The starting design was a 113-residue nanobody directed at a bacterial DUF433 domain-containing protein.

Target sequence: MQNWKEHISINPEIRFGKPCIVGTRITVDDILGWLASDMSFDEIIEDFPTLTRENILASLAFAAHRGENTKVLISAA

Starting nanobody: DVQLVESGGGLVQPGGSLRLSCAASESVFSYRYMAWYRQGPGEQRELVAVIFEDGDTNYADSVKGRFTISRDNAKNMVYLLMSNLRPEDTAVYYCNRGRRGPWGQGTQVTVSS

The predicted pose of the binder on its target:
Amino acid sequence: MQNWKEHISINPEIRFGKPCIVGTRITVDDILGWLASDMSFDEIIEDFPTLTRENILASLAFAAHRGENTKVLISAA
Amino acid sequence: DVQLVESGGGLVQPGGSLRLSCAASESVFSYRYMAWYRQGPGEQRELVAVIFEDGDTNYADSVKGRFTISRDNAKNMVYLLMSNLRPEDTAVYYCNRGRRGPWGQGTQVTVSS
Repeated sequence: MQNWKEHISINPEIRFGKPCIVGTRITVDDILGWLASDMSFDEIIEDFPTLTRENILASLAFAAHRGENTKVLISAA
Repeated sequence: DVQLVESGGGLVQPGGSLRLSCAASESVFSYRYMAWYRQGPGEQRELVAVIFEDGDTNYADSVKGRFTISRDNAKNMVYLLMSNLRPEDTAVYYCNRGRRGPWGQGTQVTVSS
């Protein structure tokens, strides 16, 4: 998935401004968490039929892109 | 592991209402989303409603406007208020943190036509 920007929107009035799949209230973080909990693409789409396989791939691409273009300051808490 | 106990099901007429409850053995609800699923005879388990960690909710189109998910974090409880029930809502209802992990026994809801 190479064109994730078409699939992801940020609206401060939706999910406190977290990145969401366009036209939904489902965050990228929600999708990543479901995948990390060993849910398949098919199971996620069955639970949230507004999602497409391309939306899920876009969430992964967004997360990968954010890491590549972000300077990370690791703070001691 | 967390134990989930569903209750509040029963036999109800079309157009009726029920309130389902889900009691959890641990206080993890404040950190995680919780969901209600249902499974009719011979059907796959389907998501009905979810409440996310930030309090946001999502509903299956088949129940939108009729069902309301809520939670009481102090009591480790999640609820499903079902209104305007229809025969197709007949199913065993389960609460869970998604499709993975242990499932409870569920609670039977029967809407007689």

Residues are numbered sequentially along each chain, rather than by an antibody scheme. All structures and outcomes here were computed, and none was measured at the bench.

The nanobody's CDR2 faced a mostly basic stretch of target loops, with E53, D54 and D56 forming salt bridges among the target's R15, K18 and R25. CDR3 had the opposite arrangement, offering R99 and R100 to the target's helical E43, E46 and D47. The binder's Y33 and F52 touched the target's W34, while its L47, V50 and N58 gathered around the target's F48. Framework residue Y37 hydrogen-bonded to the target's D47.

Each variant was built on, and compared with, the best design so far, called the incumbent.

## Variant 1: positions 56 and 58

D56T/N58R, both in CDR2, was predicted to impair binding. T56 still touched the target's R25 but could not form aspartate's salt bridge, while R58 kept the contact with the target's F48. Removing a negative charge and adding a positive one probably suited this basic neighborhood poorly, though neither replacement was tested alone.

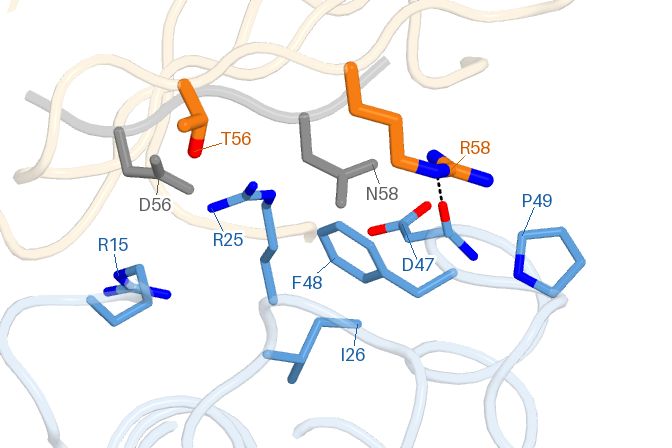
D56T/N58R near the target's R15, R25 and F48, with old side chains in gray, new ones in orange and target residues in blue. Each close-up shows one of several predicted models, with close polar atoms joined by dashes; the text goes by what most predictions agree on, which may be fewer bonds.

## Variant 2: positions 52, 99 and 100

F52E/R99H/R100H was predicted to be strongly deleterious, and the binder could not be placed reliably. CDR2's F52 had rested against the target's R15, D30 and W34, so a glutamate there might repel D30. The CDR3 histidines, shorter than arginine and mostly uncharged, would be poor partners for the acidic helix.

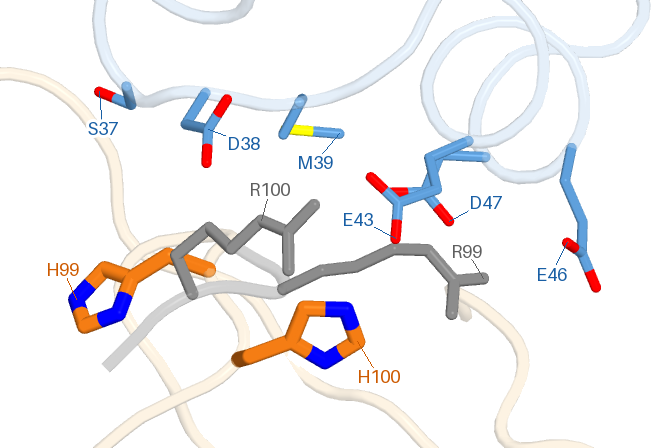
R99H/R100H laid onto the earlier pose, near the target's E43, E46 and D47.

## Variant 3: position 54

The single CDR2 replacement D54Q was predicted to impair binding severely, leaving no dependable pose. D54 had bridged to the target's R15 and K18 while touching F16. Glutamine is longer and neutral, suggesting that this pocket depended on aspartate's charge, its compact shape, or both.

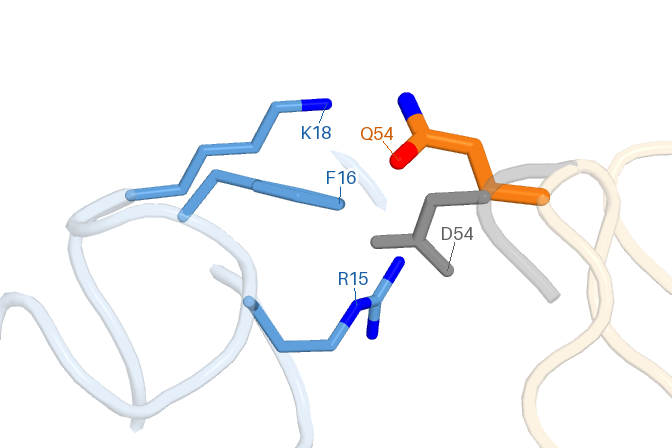
D54Q beside the target's R15, F16 and K18.

## Variant 4: positions 56, 58 and 99

D56T/N58T/R99F was predicted to be highly deleterious. With no trustworthy arrangement of the complex, the new contacts were unknown. The replacements removed the charges that had paired CDR2's D56 with the target's R25 and CDR3's R99 with its E46 and D47, plausibly weakening both sides of the interface at once.

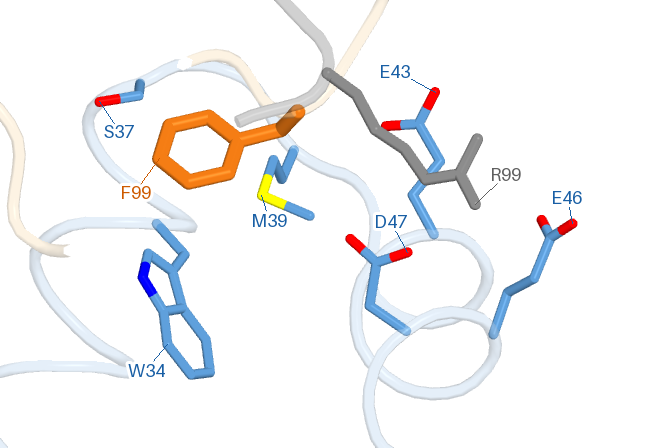
R99F with the target's M39, E43, E46 and D47.

## Variant 5: position 33

Y33Q, in CDR1, was predicted to improve binding greatly and became the incumbent. Like tyrosine, glutamine lay against the target's W34 and hydrogen-bonded to it, and the binder's D54 gained contact with the target's R15. A slimmer, more flexible side chain may have let the surfaces settle together, but such similar contacts hardly explained so large a gain.

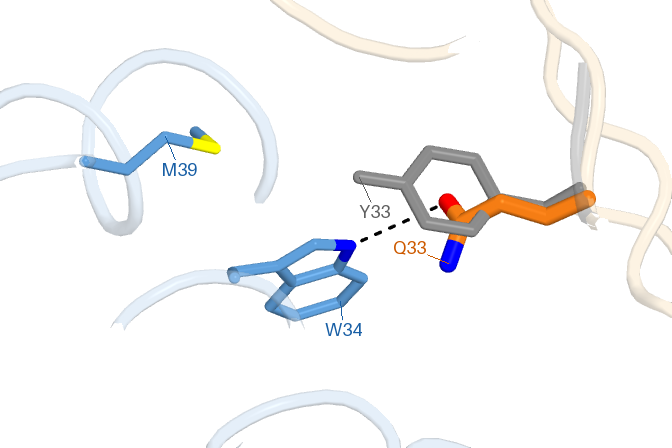
Y33Q next to the target's W34 and M39.

## Variant 6: positions 50, 54 and 100

For V50Q/D54G/R100F, the predicted effect was strongly deleterious, with no credible pose. Position 50 became polar beside the target's F48, glycine removed the CDR2 carboxylate that paired with the target's R15, and phenylalanine could not reproduce R100's salt bridge to the target's E43. Any of these could have contributed.

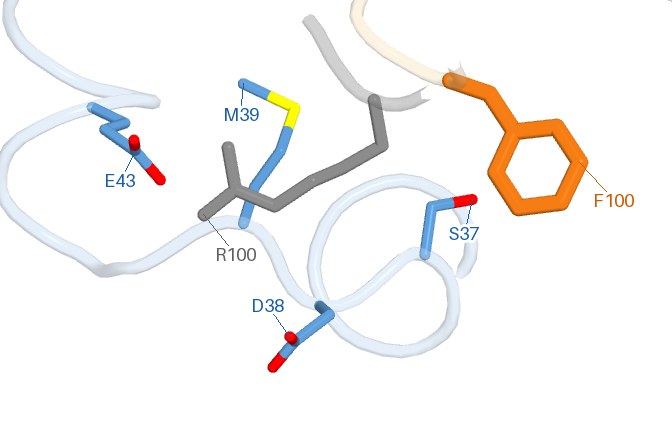
R100F laid onto the earlier pose, near the target's D38, M39 and E43.

## Variant 7: positions 33 and 56

Q33W/D56Y was predicted to impair binding substantially. The CDR1 tryptophan touched the target's W34 without glutamine's hydrogen bond, and the CDR2 tyrosine lay along the target's R15 and R25 without aspartate's salt bridge. Aromatic bulk apparently did not make up for those polar interactions.

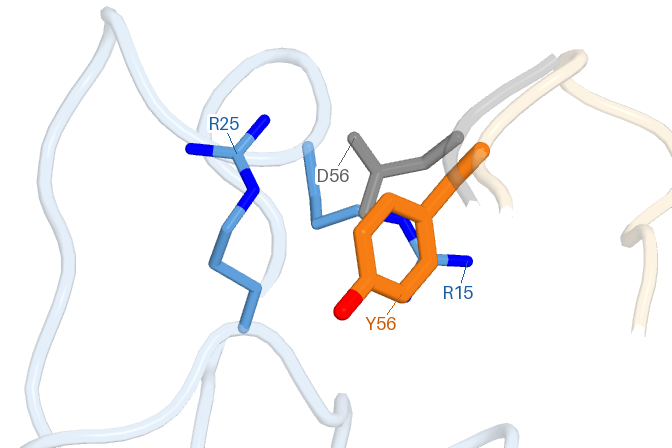
D56Y beside the target's R15 and R25.

## Variant 8: positions 98 and 100

The CDR3 pair G98I/R100K was predicted to be beneficial and was carried forward alongside Q33. Glycine had made no lasting contact, whereas I98 reached the target's S37 and M39. K100 preserved arginine's salt bridge to the target's E43 and hydrogen bond to the D38 backbone, and also nestled against D38 and M39. Covering more of the greasy methionine while retaining the positive charge probably helped, though the credit could not be divided.

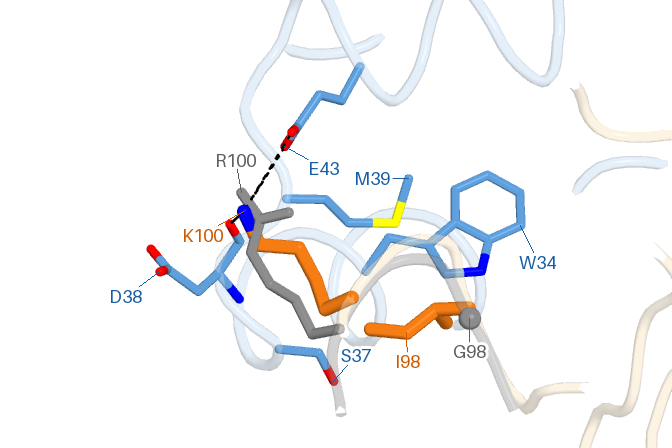
G98I/R100K among the target's S37, D38, M39 and E43.

## Variant 9: positions 31, 33 and 58

Y31F/Q33S/N58I was predicted to be deleterious. In CDR1, position 31 stayed clear of the target, while serine seemed too short to reach the target's W34 as glutamine had. In CDR2, I58 touched the target's R25 and I26 instead of F48. The binder's F52 also lost W34, making poorer coverage of that tryptophan one possible cause.

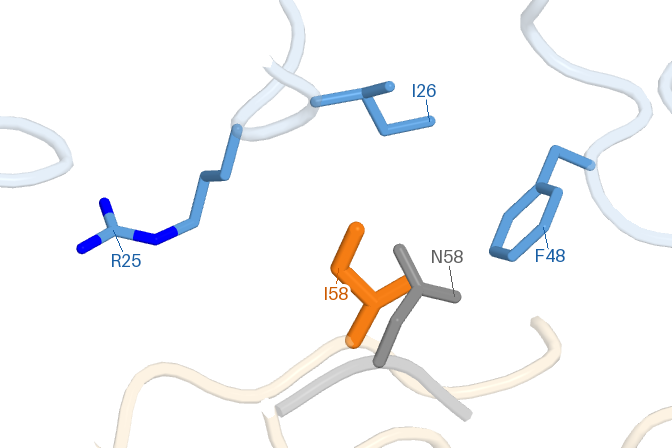
N58I near the target's R25, I26 and F48.

## Variant 10: positions 52, 58 and 98

F52R/N58Q/I98Y was predicted to impair binding. R52 formed a salt bridge with the target's D30, but gave up phenylalanine's contact with W34 and brought a positive charge close to R15. Q58 and Y98 kept their predecessors' partners, so the trade at position 52 was the likeliest suspect, although K100 also lost its backbone hydrogen bond.

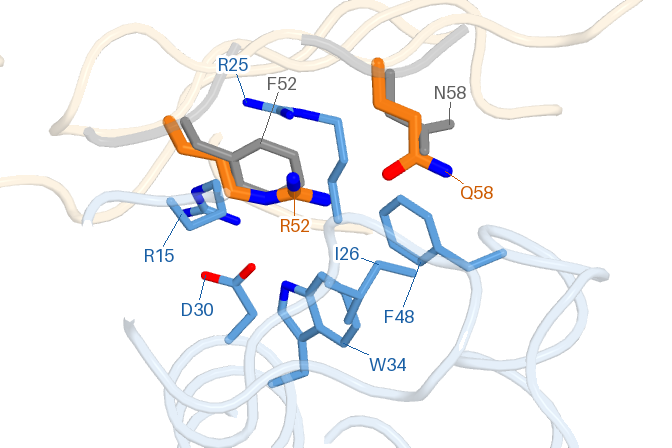
F52R/N58Q with the target's R15, D30, W34 and F48.

## Variant 11: positions 54, 58 and 100

The replacements D54S/N58S/K100S were predicted to be strongly deleterious. S54 still met the target's F16, but offered R15 a hydrogen bond in place of a salt bridge. S58 fell away from the target's F48, and S100 from its D38, M39 and E43. Serine probably lacked the reach and charge these sites needed.

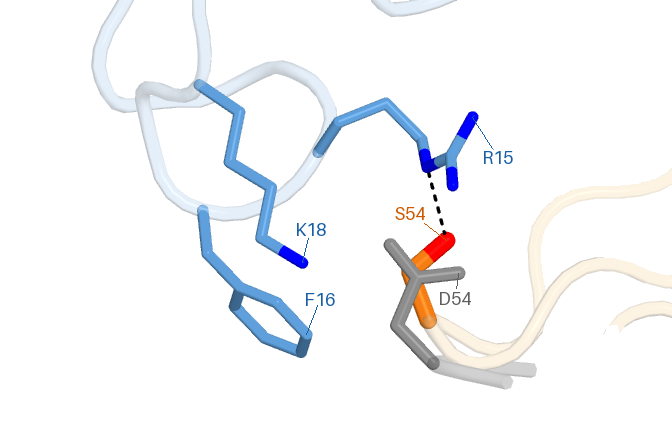
D54S facing the target's R15, F16 and K18.

## Variant 12: positions 56 and 99

D56P/R99D was predicted to impair binding severely. Proline touched the target's R25 without a salt bridge. D99 abandoned arginine's acidic partners and only grazed the target's W34, S37 and M39. The binder shifted, perhaps repelled by the acidic helix, and lost both Q33's hydrogen bond and F52's contacts with the target's D30 and W34.

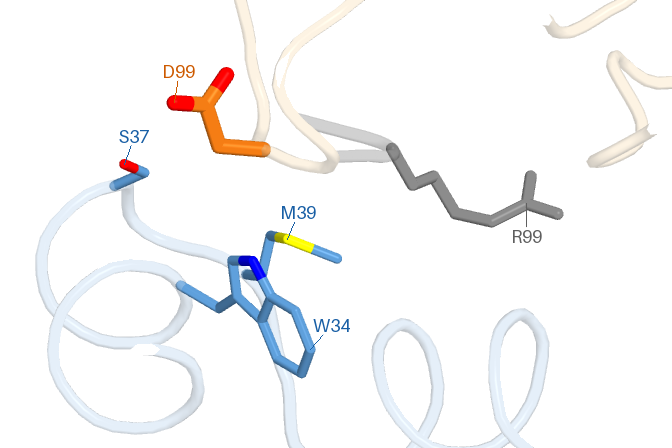
R99D near the target's W34, S37 and M39, with the old binder laid onto the new pose.

## Variant 13: positions 52 and 98

The prediction for F52Y/I98S was deleterious. Y52 kept the target's R15 and D30 but lost W34, while S98 merely brushed the target's M39, which isoleucine had covered along with S37. Both replacements were more polar and reduced hydrophobic contact, a plausible reason for the decline.

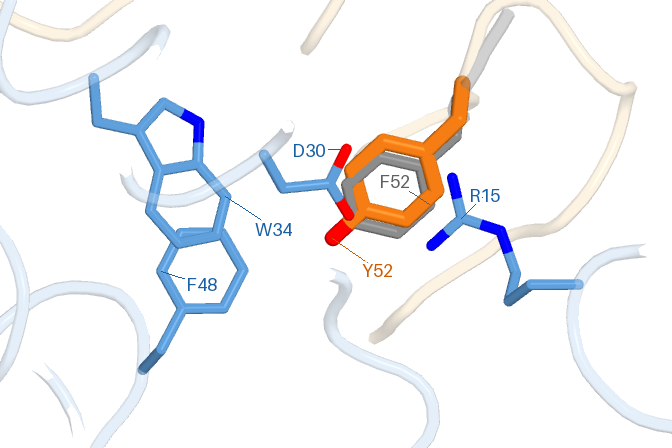
F52Y with the target's R15, D30 and W34.

## Variant 14: positions 28, 29 and 58

V28I/F29A/N58I was predicted to improve binding and became the new incumbent. The CDR1 positions had no stable target contact before or after. I58 kept the target's F48 and added I26, a natural hydrophobic match, while the binder's I98 gained the target's W34 and F48. Still, N58I had also appeared in the deleterious variant 9, so its effect was not isolated, and the CDR1 replacements may have helped indirectly.

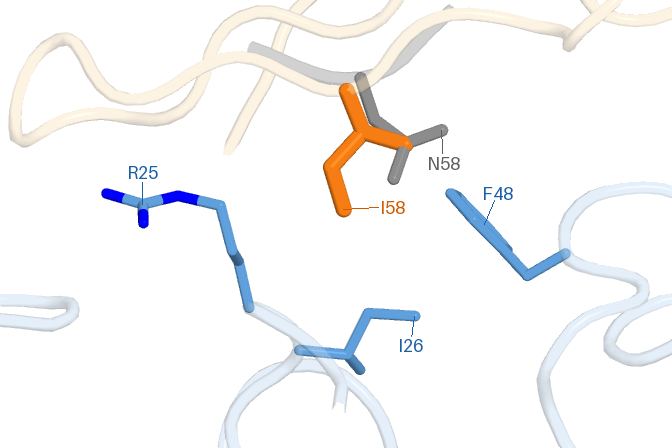
N58I alongside the target's R25, I26 and F48.

## Variant 15: position 99

On its own, R99F was predicted to impair binding. Arginine had stretched along the target's M39 and E43 and formed salt bridges with E46 and D47, whereas phenylalanine touched only S37. Neighboring K100 also lost contact with the target's D38 and M39. This supported a need for a long, positive side chain here.

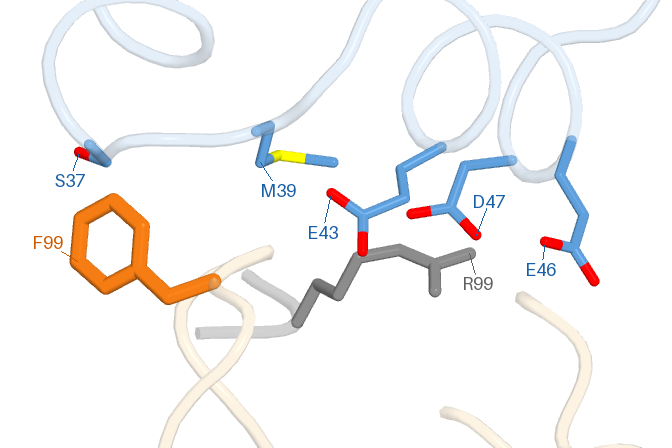
R99F near the target's S37, M39, E46 and D47.

## Variant 16: position 52

F52Y alone was predicted to be strongly deleterious. The added hydroxyl allowed a hydrogen bond to the target's D30, but the ring again lost W34, and the binder's D54 lost its salt bridge to the target's K18. The new bond may have drawn CDR2 out of register. The contacts did not clearly explain why the penalty exceeded that of variant 13, which had a different background.

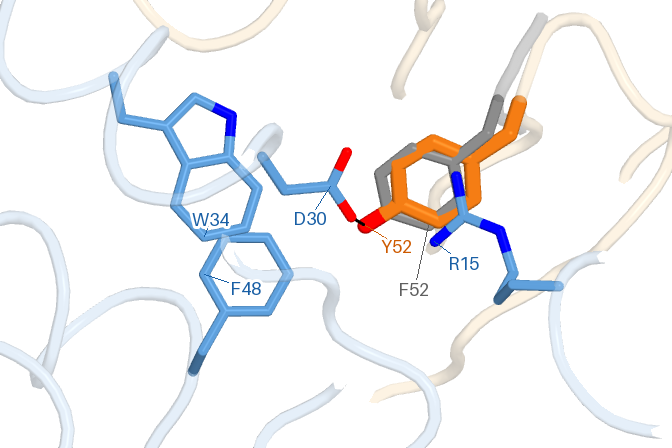
F52Y among the target's R15, D30 and W34.

## Variant 17: positions 32 and 53

R32K/E53S was predicted to be neutral, and the incumbent stayed. In CDR1, K32 lost arginine's contact with the target's D29. In CDR2, serine gave up salt bridges to the target's R15 and K18, but also removed a negative charge near D30. The lost attraction and relieved repulsion may have roughly cancelled.

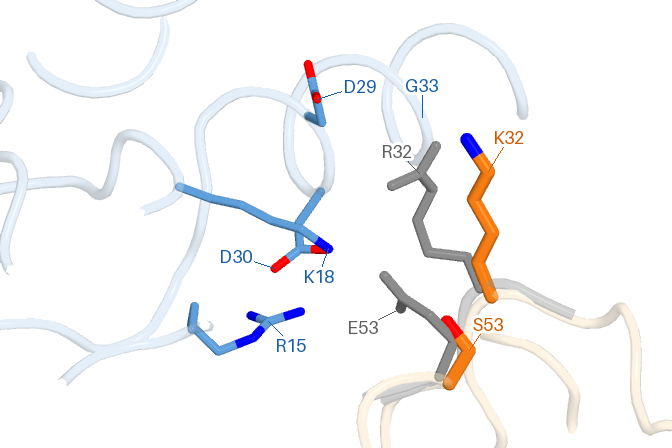
R32K/E53S near the target's R15, K18, D29 and D30.

## Variant 18: positions 52 and 54

F52R/D54Q was predicted to impair binding greatly. R52 again paired with the target's D30 at the cost of losing W34 and approaching the like-charged R15. Q54 only skimmed the target's K18, without aspartate's salt bridges. Making CDR2 more positive probably worked against these basic loops, consistent with the effect of D54Q alone.

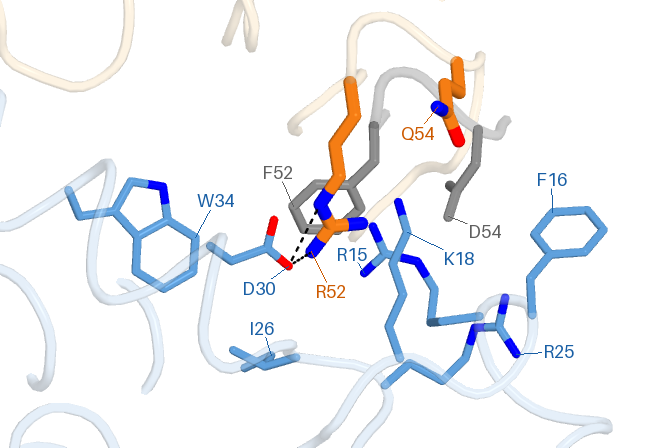
F52R/D54Q with the target's R15, K18, D30 and W34.

## Variant 19: position 53

E53G was predicted to have a neutral effect and was not kept. Glycine lost the salt bridges to the target's R15 and K18, along with the unfavorable approach to D30. As in variant 17, E53 appeared dispensable, showing that a salt bridge in a model need not bring a net benefit.

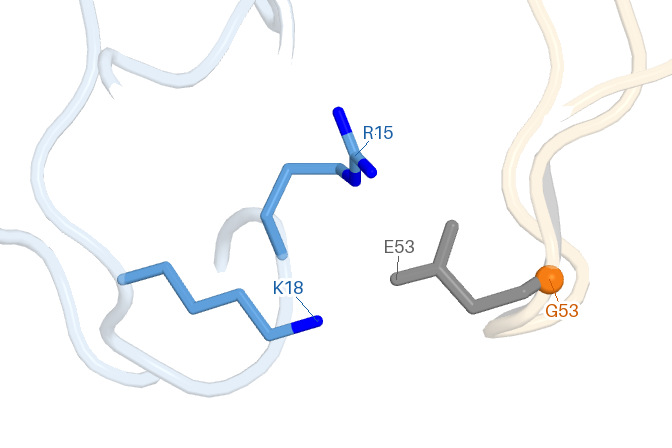
E53G beside the target's R15 and K18.

## The final design

The overall best was variant 14, carrying V28I/F29A/Y33Q/N58I/G98I/R100K. It had a confidently modelled interface and was predicted to bind far better than the starting design.

Final nanobody: DVQLVESGGGLVQPGGSLRLSCAASESIASYRQMAWYRQGPGEQRELVAVIFEDGDTIYADSVKGRFTISRDNAKNMVYLLMSNLRPEDTAVYYCNRIRKGPWGQGTQVTVSS

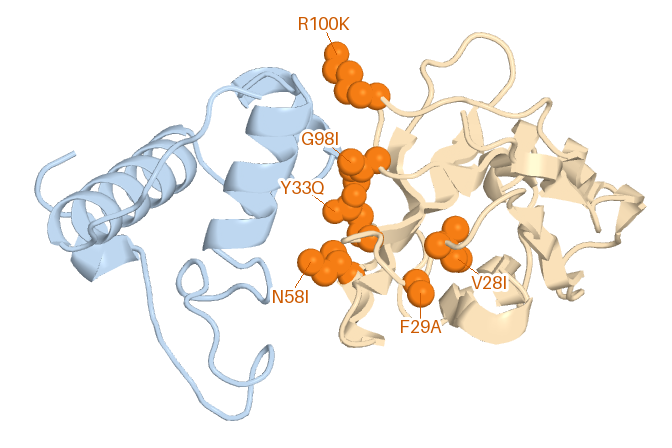
The final complex, with the target in pale blue, the binder in pale orange and side chains that differ from the start as orange spheres.

The predictions favored matching each charged region of the target. Its basic loops were best served by the binder's D54, facing R15 and K18, and D56, facing R25, although position 56 was never changed alone. Its acidic helix called for long, positive side chains, with arginine at binder position 99 and lysine or arginine at 100. The binder's E53, in contrast, could be spared.

Around the target's W34, the predictions favored phenylalanine at binder position 52 and glutamine at 33, the one replacement shown to be beneficial by itself. Isoleucines at 58 and 98, each gained in combination with other replacements, supplied hydrophobic cover for the target's I26, W34, M39 and F48. The binder's Y37, L47 and V50 remained against the target's D47 and F48, their individual importance untested.

The changes to avoid, by these predictions, were neutralizing position 54, removing or reversing the charge at 99, shrinking several contact residues to serine at once, and putting tyrosine or a charged residue at 52, where a new bond to the target's D30 never made up for the accompanying losses.